The binder covers a surface made of two helical stretches and the loops beside them on UPF0235 protein HA254_00105, from Archaea. One stretch carries an acidic side chain and leads into a loop with basic ones, while the other presents mostly nonpolar side chains. The binder is a nanobody of 113 residues.

Target sequence: MVIDSQNAELDLEIIANSREFGIAGFNPWTNALRVKVKAKPLKGEANREILNGLAEIFGRKTEIIRGEKNRKKRILVKGISWPELKKLIQAIQKT

Starting nanobody: QVQLVESGGGLVQPGRSLRLSCAASGYSIRRFYKAWYRQAPGKQRELVASIYINSLTYYADSVKGRFTISRDNGKNTVYLQMNSLKPEDTAVYYCNVGGDRYWGQGTQVTVSS

Predicted complex (target, then binder):
């Protein structure tokens, strides 16, 4: 897998107030990733947990580009193309 | 906060092997992207190998077939097995966890006659 100068957009559905942070599923029809977070849906805390946690898993910087105050969000994942990111997400689900 | 401690570097002859270890303390790194980078004097730091939570791996072309990244979640440790070492592999090797988030201080690998 090669470092890529492209970025990818990824839709998220957030499940707040969970026991632990993690990926809870992926819908291949809508390309939405379900993410559970420990934070309550308070301003900023859930978003920071989402961005930090996904960056740690993907090894890429992330930022919210739409839906900052909404449980349905869109993020930018830097340095990876969408086809490669989708492949990574699908491989993560099989674990 | 995670602290990373690399070990296993040293001076070896060409064709020999070394095994690098990176022990993490503080928090579990099980879910994290894990990688080894290296930097030779006067050169840019380069990605050598990486491993994801699902065991998907990547290797730089210069090390494919010779190096193997692995992890032991029970020991909170990531490894780099380096076989058939060449003088061109001489560098400081850095453990990286979580993308730009956590870095070790590095361990020197020198391959020389």
């Amino acid at each position: 897998m090669v470092i890529d100068s492209q970025n990818a957009e990824l839709d998220l559905e957030i499940i707040a107030n969970s026991r632990e942070f993690g990926i809870a599923g992926f819908n291949p029809w809508t390309n939405a990733l379900r993410v559970k977070v420990k934070a309550k849906p308070l301003k900023g805390e859930a978003n920071r947990e989402i961005l930090n946690g996904l960056a740690e898993i993907f090894g890429r910087k992330t930022e919210i580009i739409r839906g900052e105050k909404n449980r349905k969000k869109r993020i930018l994942v830097k340095g990876i193309s969408w086809p490669e990111l989708k492949k990574l997400i699908q491989a993560i689900q099989k674990t | 906060q995670v602290q990373l401690v690399e070990s296993g570097g040293g001076l070896v002859q060409p064709g020999r092997s070394l095994r690098l270890s990176c022990a993490a303390s503080g928090y579990s790194i099980r879910r994290f992207y894990k990688a080894w980078y290296r930097q030779a004097p006067g050169k840019q730091r380069e990605l050598v190998a990486s491993i994801y939570i699902n065991s998907l791996t990547y290797y730089a072309d210069s090390v494919k077939g010779r190096f193997t990244i692995s992890r032991d979640n029970g020991k909170n440790t990531v490894y780099l097995q380096m076989n058939s070492l060449k003088p061109e592999d001489t560098a400081v090797y850095y453990c990286n966890v979580g993308g730009d988030r956590y870095w070790g201080q590095g361990t020197q690998v020198t391959v020389s006659s």

Every structure and outcome here is computed rather than measured, with binding predicted from how a model scores the interface. Residues are numbered sequentially along each chain, not by an antibody scheme.

At the start, the nanobody's CDR1 loop lies against target residues E56 to G59, CDR2 meets target F58 and the helix bearing L88, A91 and I92, and CDR3 forms salt bridges with target E56 and K61. Each step edits the nanobody and is compared with the parent sequence, the best design up to that point.

## Step 1: Y33N/L56K

What does Y33N/L56K do, with one edit in CDR1 and one in CDR2? It is expected to hurt. Binder Y33 packs against target F58 and G59 and shares a backbone hydrogen bond with target E56, while binder L56 grazes target L88. The variant cannot be placed reliably. Losing the ring or putting a charge beside a leucine could each be responsible.

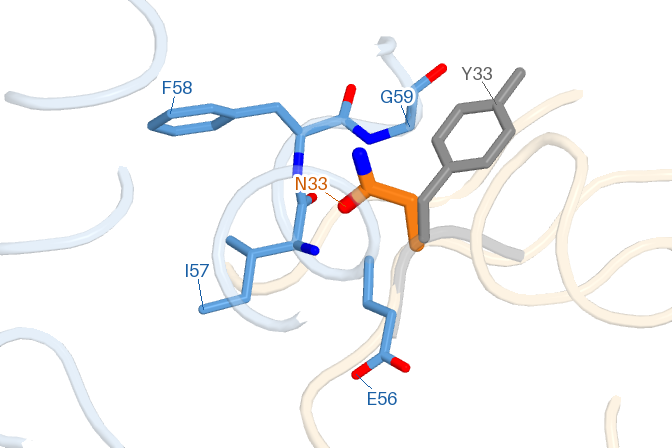
Y33N, laid onto the earlier design's pose near target E56, F58 and G59, with the old side chain gray, the new one orange and target residues blue. These views use one predicted model apiece and draw its polar contacts as dashes; only those that persist from model to model count as bonds in the text.

## Step 2: F32Y/Y52A

How does F32Y/Y52A compare? It is inferior by the score. In the parent sequence, binder F32 rests on target E56, and binder Y52 on target F58 and L88. Alanine removes a ring from that nonpolar patch, which may explain why no dependable pose emerges, though the added hydroxyl at 32 could also matter.

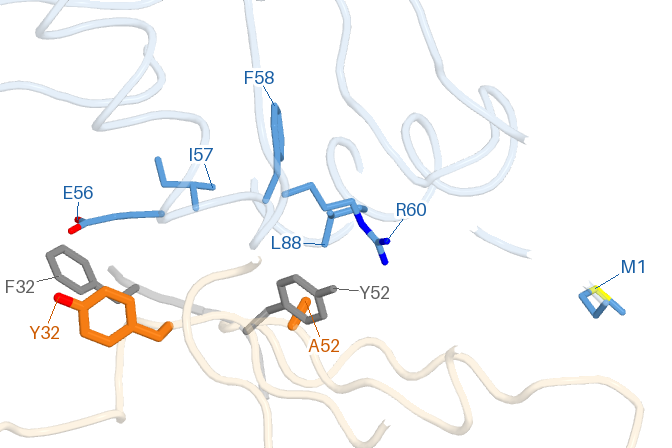
F32Y and Y52A near target E56, F58 and L88.

## Step 3: Y33Q/N54V

Does Y33Q/N54V improve the interface? No, the pair is expected to hurt. Glutamine replaces the ring lying on target F58 and G59. Valine cannot make the side-chain hydrogen bond that binder N54, in CDR2, gives to the backbone of target A91. The pose becomes uncertain, and neither edit can be singled out.

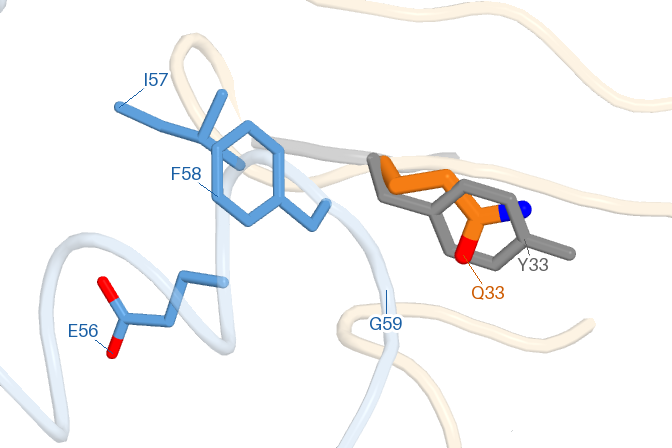
Y33Q near target E56, F58 and G59.

## Step 4: L56H

What happens with L56H alone? The variant is inferior by the score. Binder L56 only brushes target L88, yet with histidine the model finds no convincing pose. A polar ring may suit this nonpolar edge poorly, but so faint a contact does not fully explain the result.

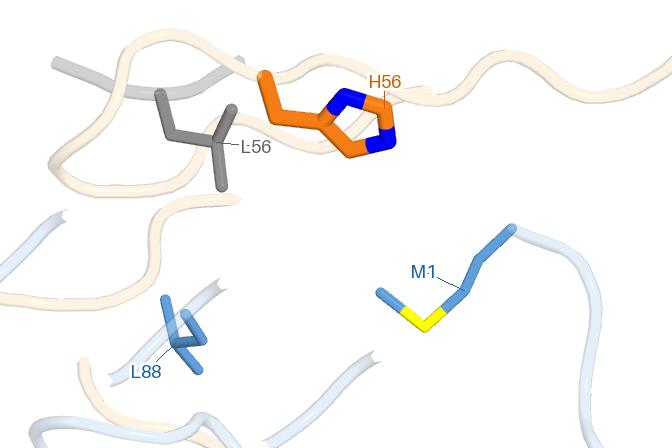
L56H near target M1 and L88.

## Step 5: G98H/D100Q

Can CDR3 take G98H/D100Q? These edits are expected to hurt. Binder G98 sits just against target A55 and E56, and binder D100 forms a salt bridge with target K61. The pair adds bulk and removes that negative charge, and either change might account for the lack of a reliable pose.

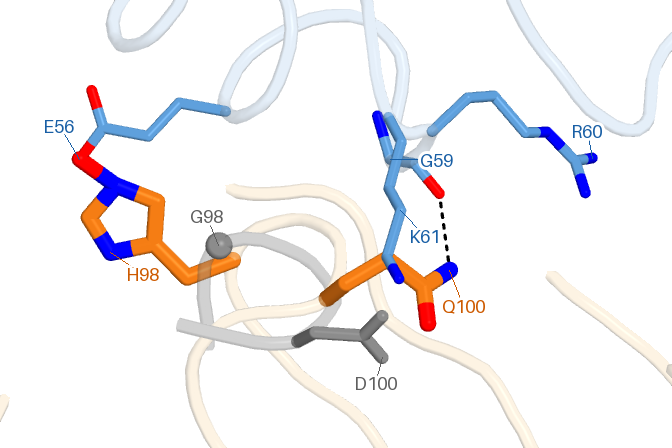
G98H and D100Q near target E56, G59 and K61.

## Step 6: F32P/Y52F

Where does F32P/Y52F stand? By the score, it is inferior to the parent sequence. Proline replaces the ring on target E56 and constrains the CDR1 backbone, while phenylalanine removes only a hydroxyl from the ring on target F58 and L88. Proline is chemically the more drastic change, but with no trustworthy pose the effects cannot be separated.

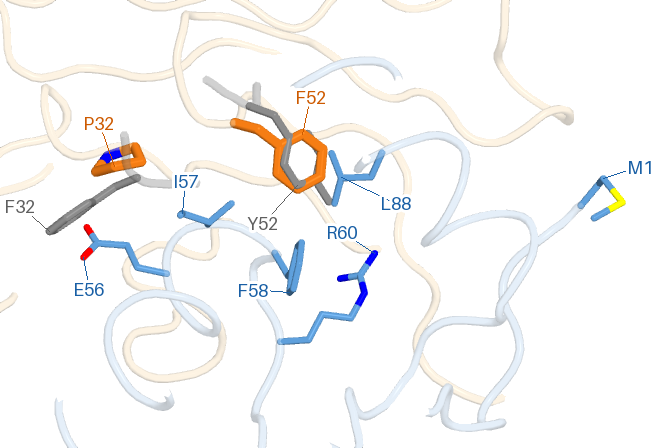
F32P and Y52F near target E56, F58 and L88.

## Step 7: N54A

What comes of N54A? It is expected to help a great deal. Asparagine hydrogen-bonds to the backbone of target A91 and packs against target I92 and T95. Alanine gives up the bond and simply packs on A91 and I92, and binder Y58 gains a contact with target V2. A methyl group probably fits this nonpolar helix face better than an amide that must shed water. N54A is carried forward.

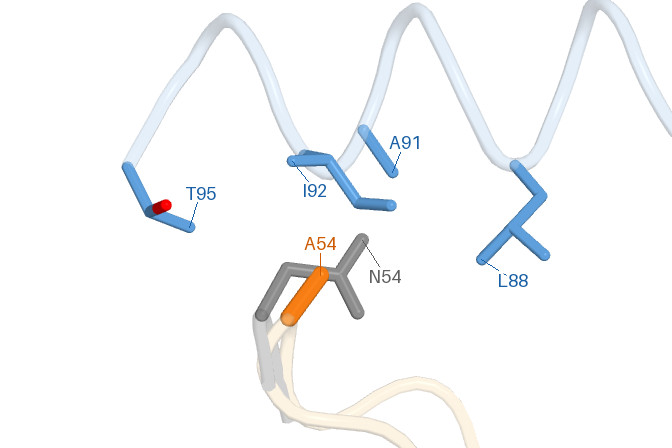
N54A near target A91, I92 and T95.

## Step 8: Y52T/L56Q

How does CDR2 respond to Y52T/L56Q? The result is far inferior by the score. Both new side chains still meet target L88, but threonine does not reach target F58 as tyrosine does, and binder Y58 leaves target V2. The likely cost is poorer cover of the nonpolar patch, with the share of each edit unknown.

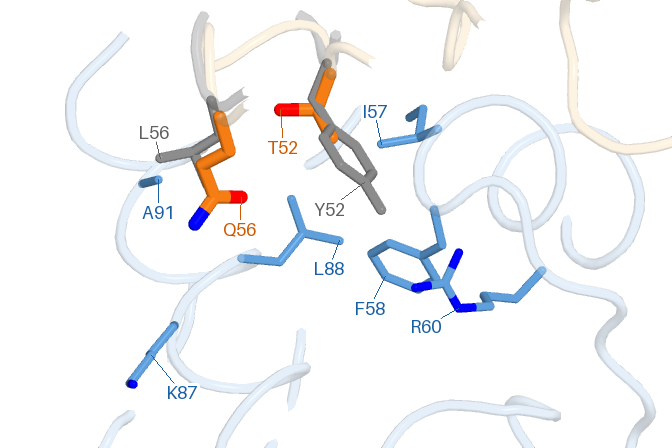
Y52T and L56Q near target F58, K87 and L88.

## Step 9: Y33D/G98L

What is the effect of Y33D/G98L? It is expected to hurt badly. Aspartate replaces the ring on target G59 and puts a negative charge near target E56. Leucine adds bulk where binder G98 skims target A55 and E56. No credible pose is found, and repulsion, lost packing and crowding are all possible causes.

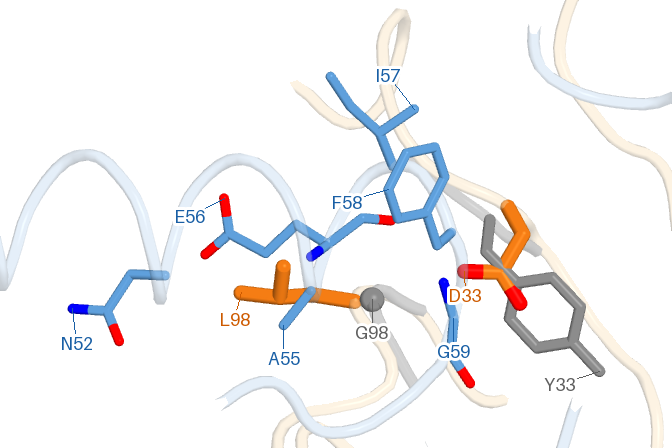
Y33D and G98L, laid onto the earlier design's pose near target A55, E56 and G59.

## Step 10: F32T

Does F32T suit CDR1? No, it is far inferior by the score. Phenylalanine packs on target E56, whereas threonine makes only glancing contact with E56 and I57. Binder R31 loses its salt bridge to E56 and its packing on I57, and binder A54 leaves target I92. New hydrogen bonds, from binder Y27 to E56 and binder Y52 to the target F58 backbone, do not compensate. A short, branched side chain seems unable to support the same fit.

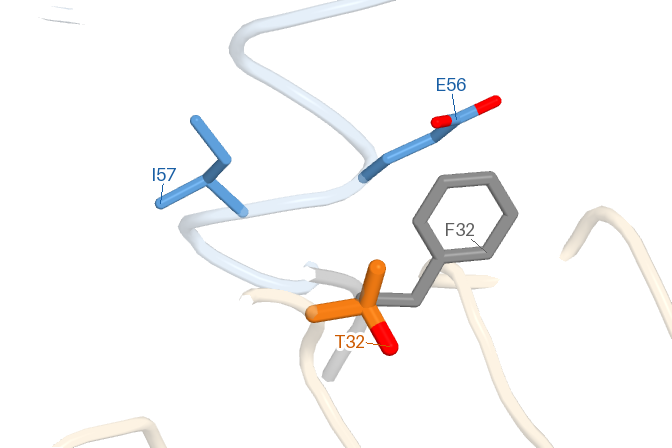
F32T near target E56 and I57.

## Step 11: F32Y/I53W

What about F32Y/I53W, which enlarges two side chains? The pair is expected to hurt considerably. Tyrosine adds a hydrogen bond to target E56, tryptophan packs on target I92 where isoleucine only grazes it, and binder L56 reaches target K87. However, binder R31 loses its salt bridge to E56 and its contact with target I57. That loss may contribute, but the contacts do not clearly explain so large a drop.

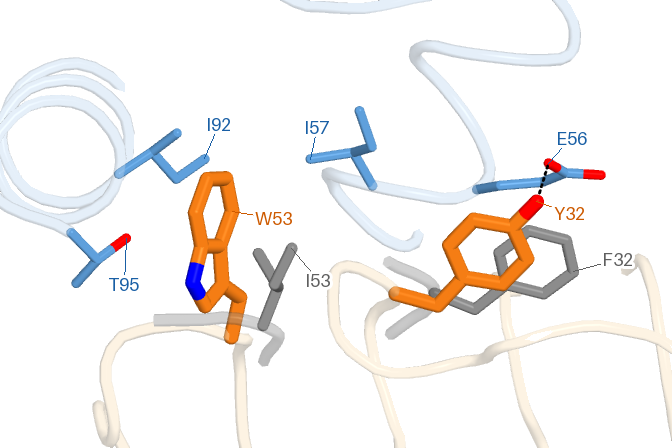
F32Y and I53W near target E56, I57 and I92.

## Step 12: F32M/Y52F

How does F32M/Y52F fare? It is superior by the score. Methionine keeps the packing on target E56, and binder F52 adds target M1 to its contacts with F58 and L88. Binder R31 trades target E56 and I57 for a hydrogen bond to the backbone of target F21. Binder L56 gains target K87, while binder Y58 loses V2.

A ring without a hydroxyl plausibly suits the nonpolar patch, although flexible methionine may deserve some or all of the credit. The result also points to proline as the likelier problem in step 6. Both edits join N54A in the parent sequence.

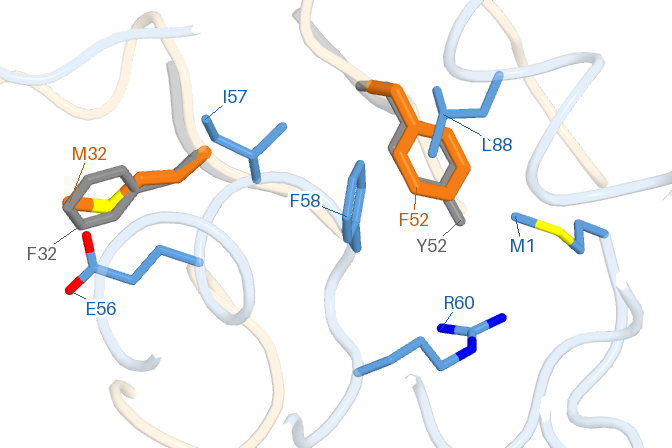
F32M and Y52F near target M1, E56, F58 and L88.

## Step 13: F52K/G99H

What follows from F52K/G99H? The pair is expected to hurt severely. Lysine puts a charge where the ring lies on target M1, F58 and L88, and histidine enlarges binder G99 in CDR3, which lightly touches target G59. The model cannot settle on a pose. Burying a charge is probably costly, though crowding at 99 may matter too.

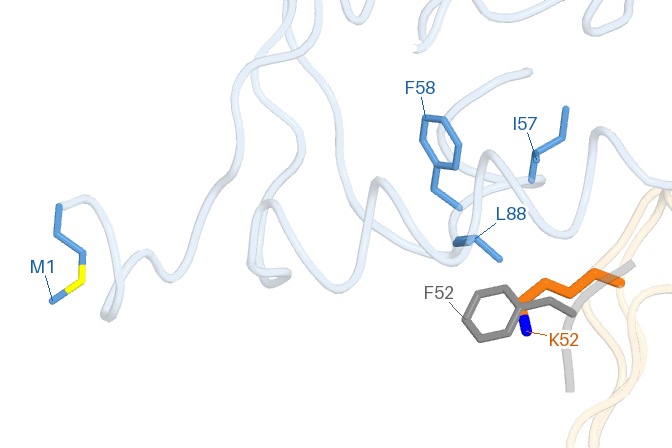
F52K near target M1, F58 and L88.

## Step 14: R101K

Does R101K matter in CDR3? Hardly, since the score is about level. Lysine keeps arginine's salt bridge and packing with target E56 but drops its hydrogen bond and packing with target N52. Binder R31 also loses its bond to target F21. The lost contacts appear dispensable, and the parent sequence keeps R101.

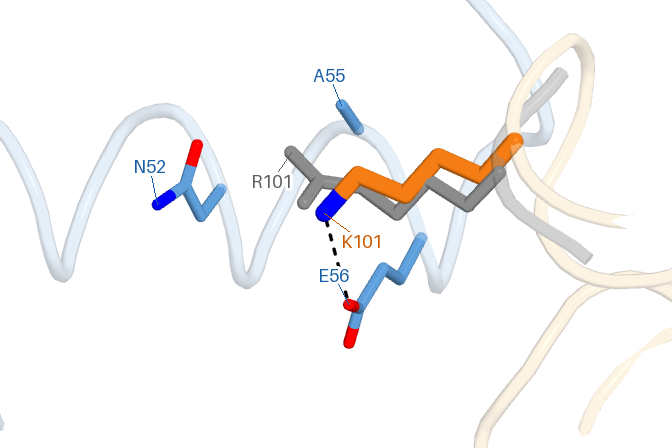
R101K near target N52, A55 and E56.

## Step 15: Y27R/R31T

What does Y27R/R31T do in CDR1? It is expected to help. Binder Y27 has no consistent target contact, whereas R27 forms a salt bridge with target E56. Threonine at 31 gives up the bond to the target F21 backbone and just brushes target I57. Moving the arginine plausibly restores a CDR1 charge partner for E56, though neither edit is tested alone. Both are carried forward.

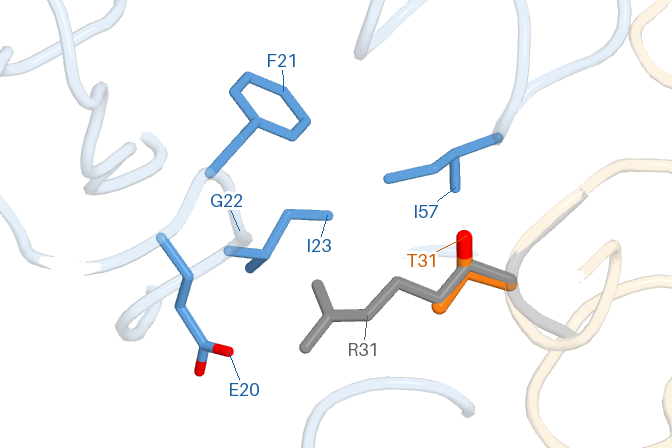
R31T near target F21 and I57.

## Step 16: R101K

Does R101K behave differently in the new parent sequence? No, it is again expected to make little difference. The contacts with target N52 disappear, while the salt bridge and packing with target E56 remain. Either basic side chain seems adequate, and R101 stays.

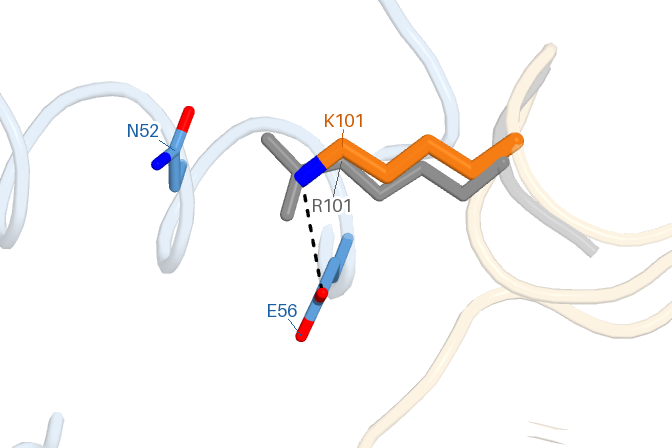
R101K near target N52 and E56.

## Step 17: M32R/A54S

How does M32R/A54S turn out? By the score it is far inferior. Binder R32 replaces methionine's packing on target E56 with a salt bridge, but binder R27 loses its own, so the arginines may be competing. Serine still meets target A91 and I92 but brings a hydroxyl to that nonpolar face. Either edit could be the costly one.

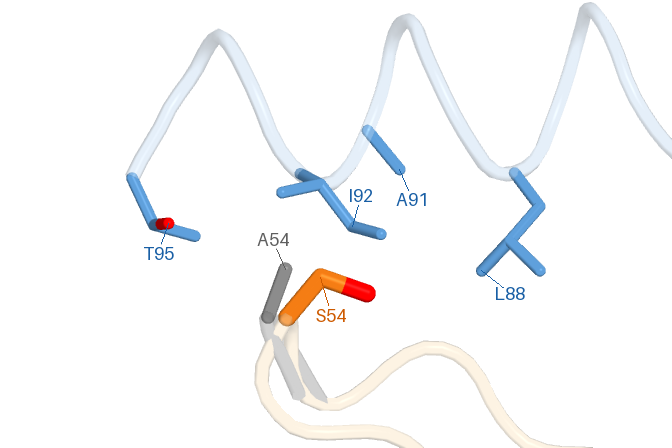
A54S near target A91 and I92.

## Step 18: S55A

What changes with S55A in CDR2? The score is essentially unchanged. Neither serine nor alanine makes lasting contact with the target, which probably explains why the hydroxyl matters so little. The parent sequence keeps S55.

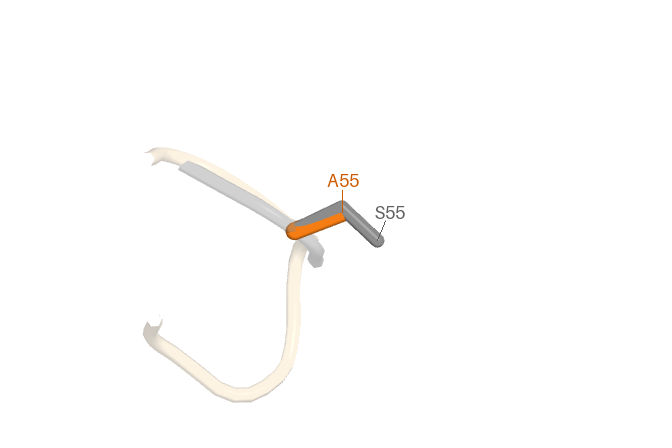
S55A, with no target residue close enough to be drawn.

## Step 19: G98R

Is G98R a useful edit in CDR3? No, it is expected to hurt greatly. Glycine lies lightly against target A55 and E56, and although arginine could in principle pair with E56, no reliable pose is found. Histidine and leucine here also appear in inferior variants, suggesting that the loop needs glycine's small size or backbone freedom.

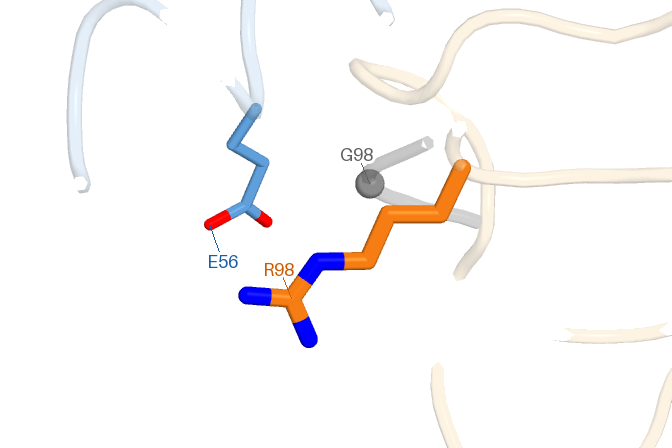
G98R near target E56.

## The resulting design

The best design overall comes from step 15 and carries Y27R/R31T/F32M/Y52F/N54A. It is far superior to the starting nanobody by the score, and its interface is predicted with confidence.

Final sequence: QVQLVESGGGLVQPGRSLRLSCAASGRSIRTMYKAWYRQAPGKQRELVASIFIASLTYYADSVKGRFTISRDNGKNTVYLQMNSLKPEDTAVYYCNVGGDRYWGQGTQVTVSS

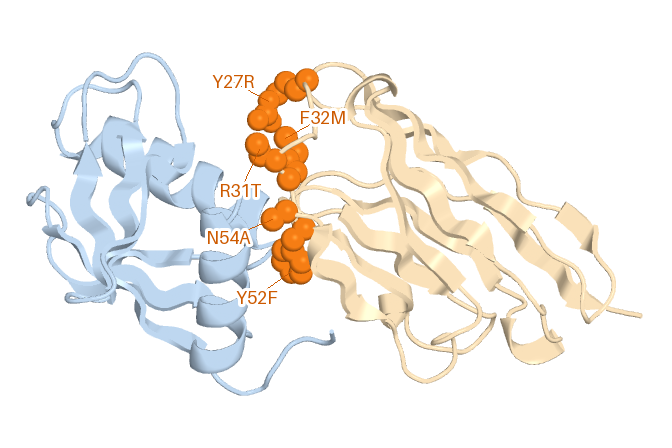
The whole final complex, with the target pale blue, the binder pale orange and the side chains that differ from the start as orange spheres.

## What this target wants

Around target E56, the predictions favor positive charges at binder positions 27 and 101, where lysine does about as well as arginine at 101. They favor a sizeable nonpolar side chain such as methionine at 32. Binder Y33 hydrogen-bonds to E56 through the backbone and covers target F58 and G59, while binder D100 pairs with target K61. Every variant replacing Y33 or D100 is inferior, although each includes a second edit.

On the neighboring patch, the predictions favor nonpolar side chains. Binder F52 covers target M1, F58 and L88, with binder L47 and Y58 also resting on M1. Binder L56 meets target K87 and L88, binder I53 meets target I92, and a small alanine at 54 sits against target A91 and I92. That alanine gives the clearest predicted gain from a single edit.

The predictions argue against bulk at binder position 98, threonine at 32 and histidine at 56. With less certainty, because the edits come in pairs, they also disfavor small or charged residues at 52, proline or arginine at 32, tryptophan at 53 and histidine at 99. An added hydrogen bond or salt bridge does not ensure stronger predicted binding on this surface, so judge each by what it displaces.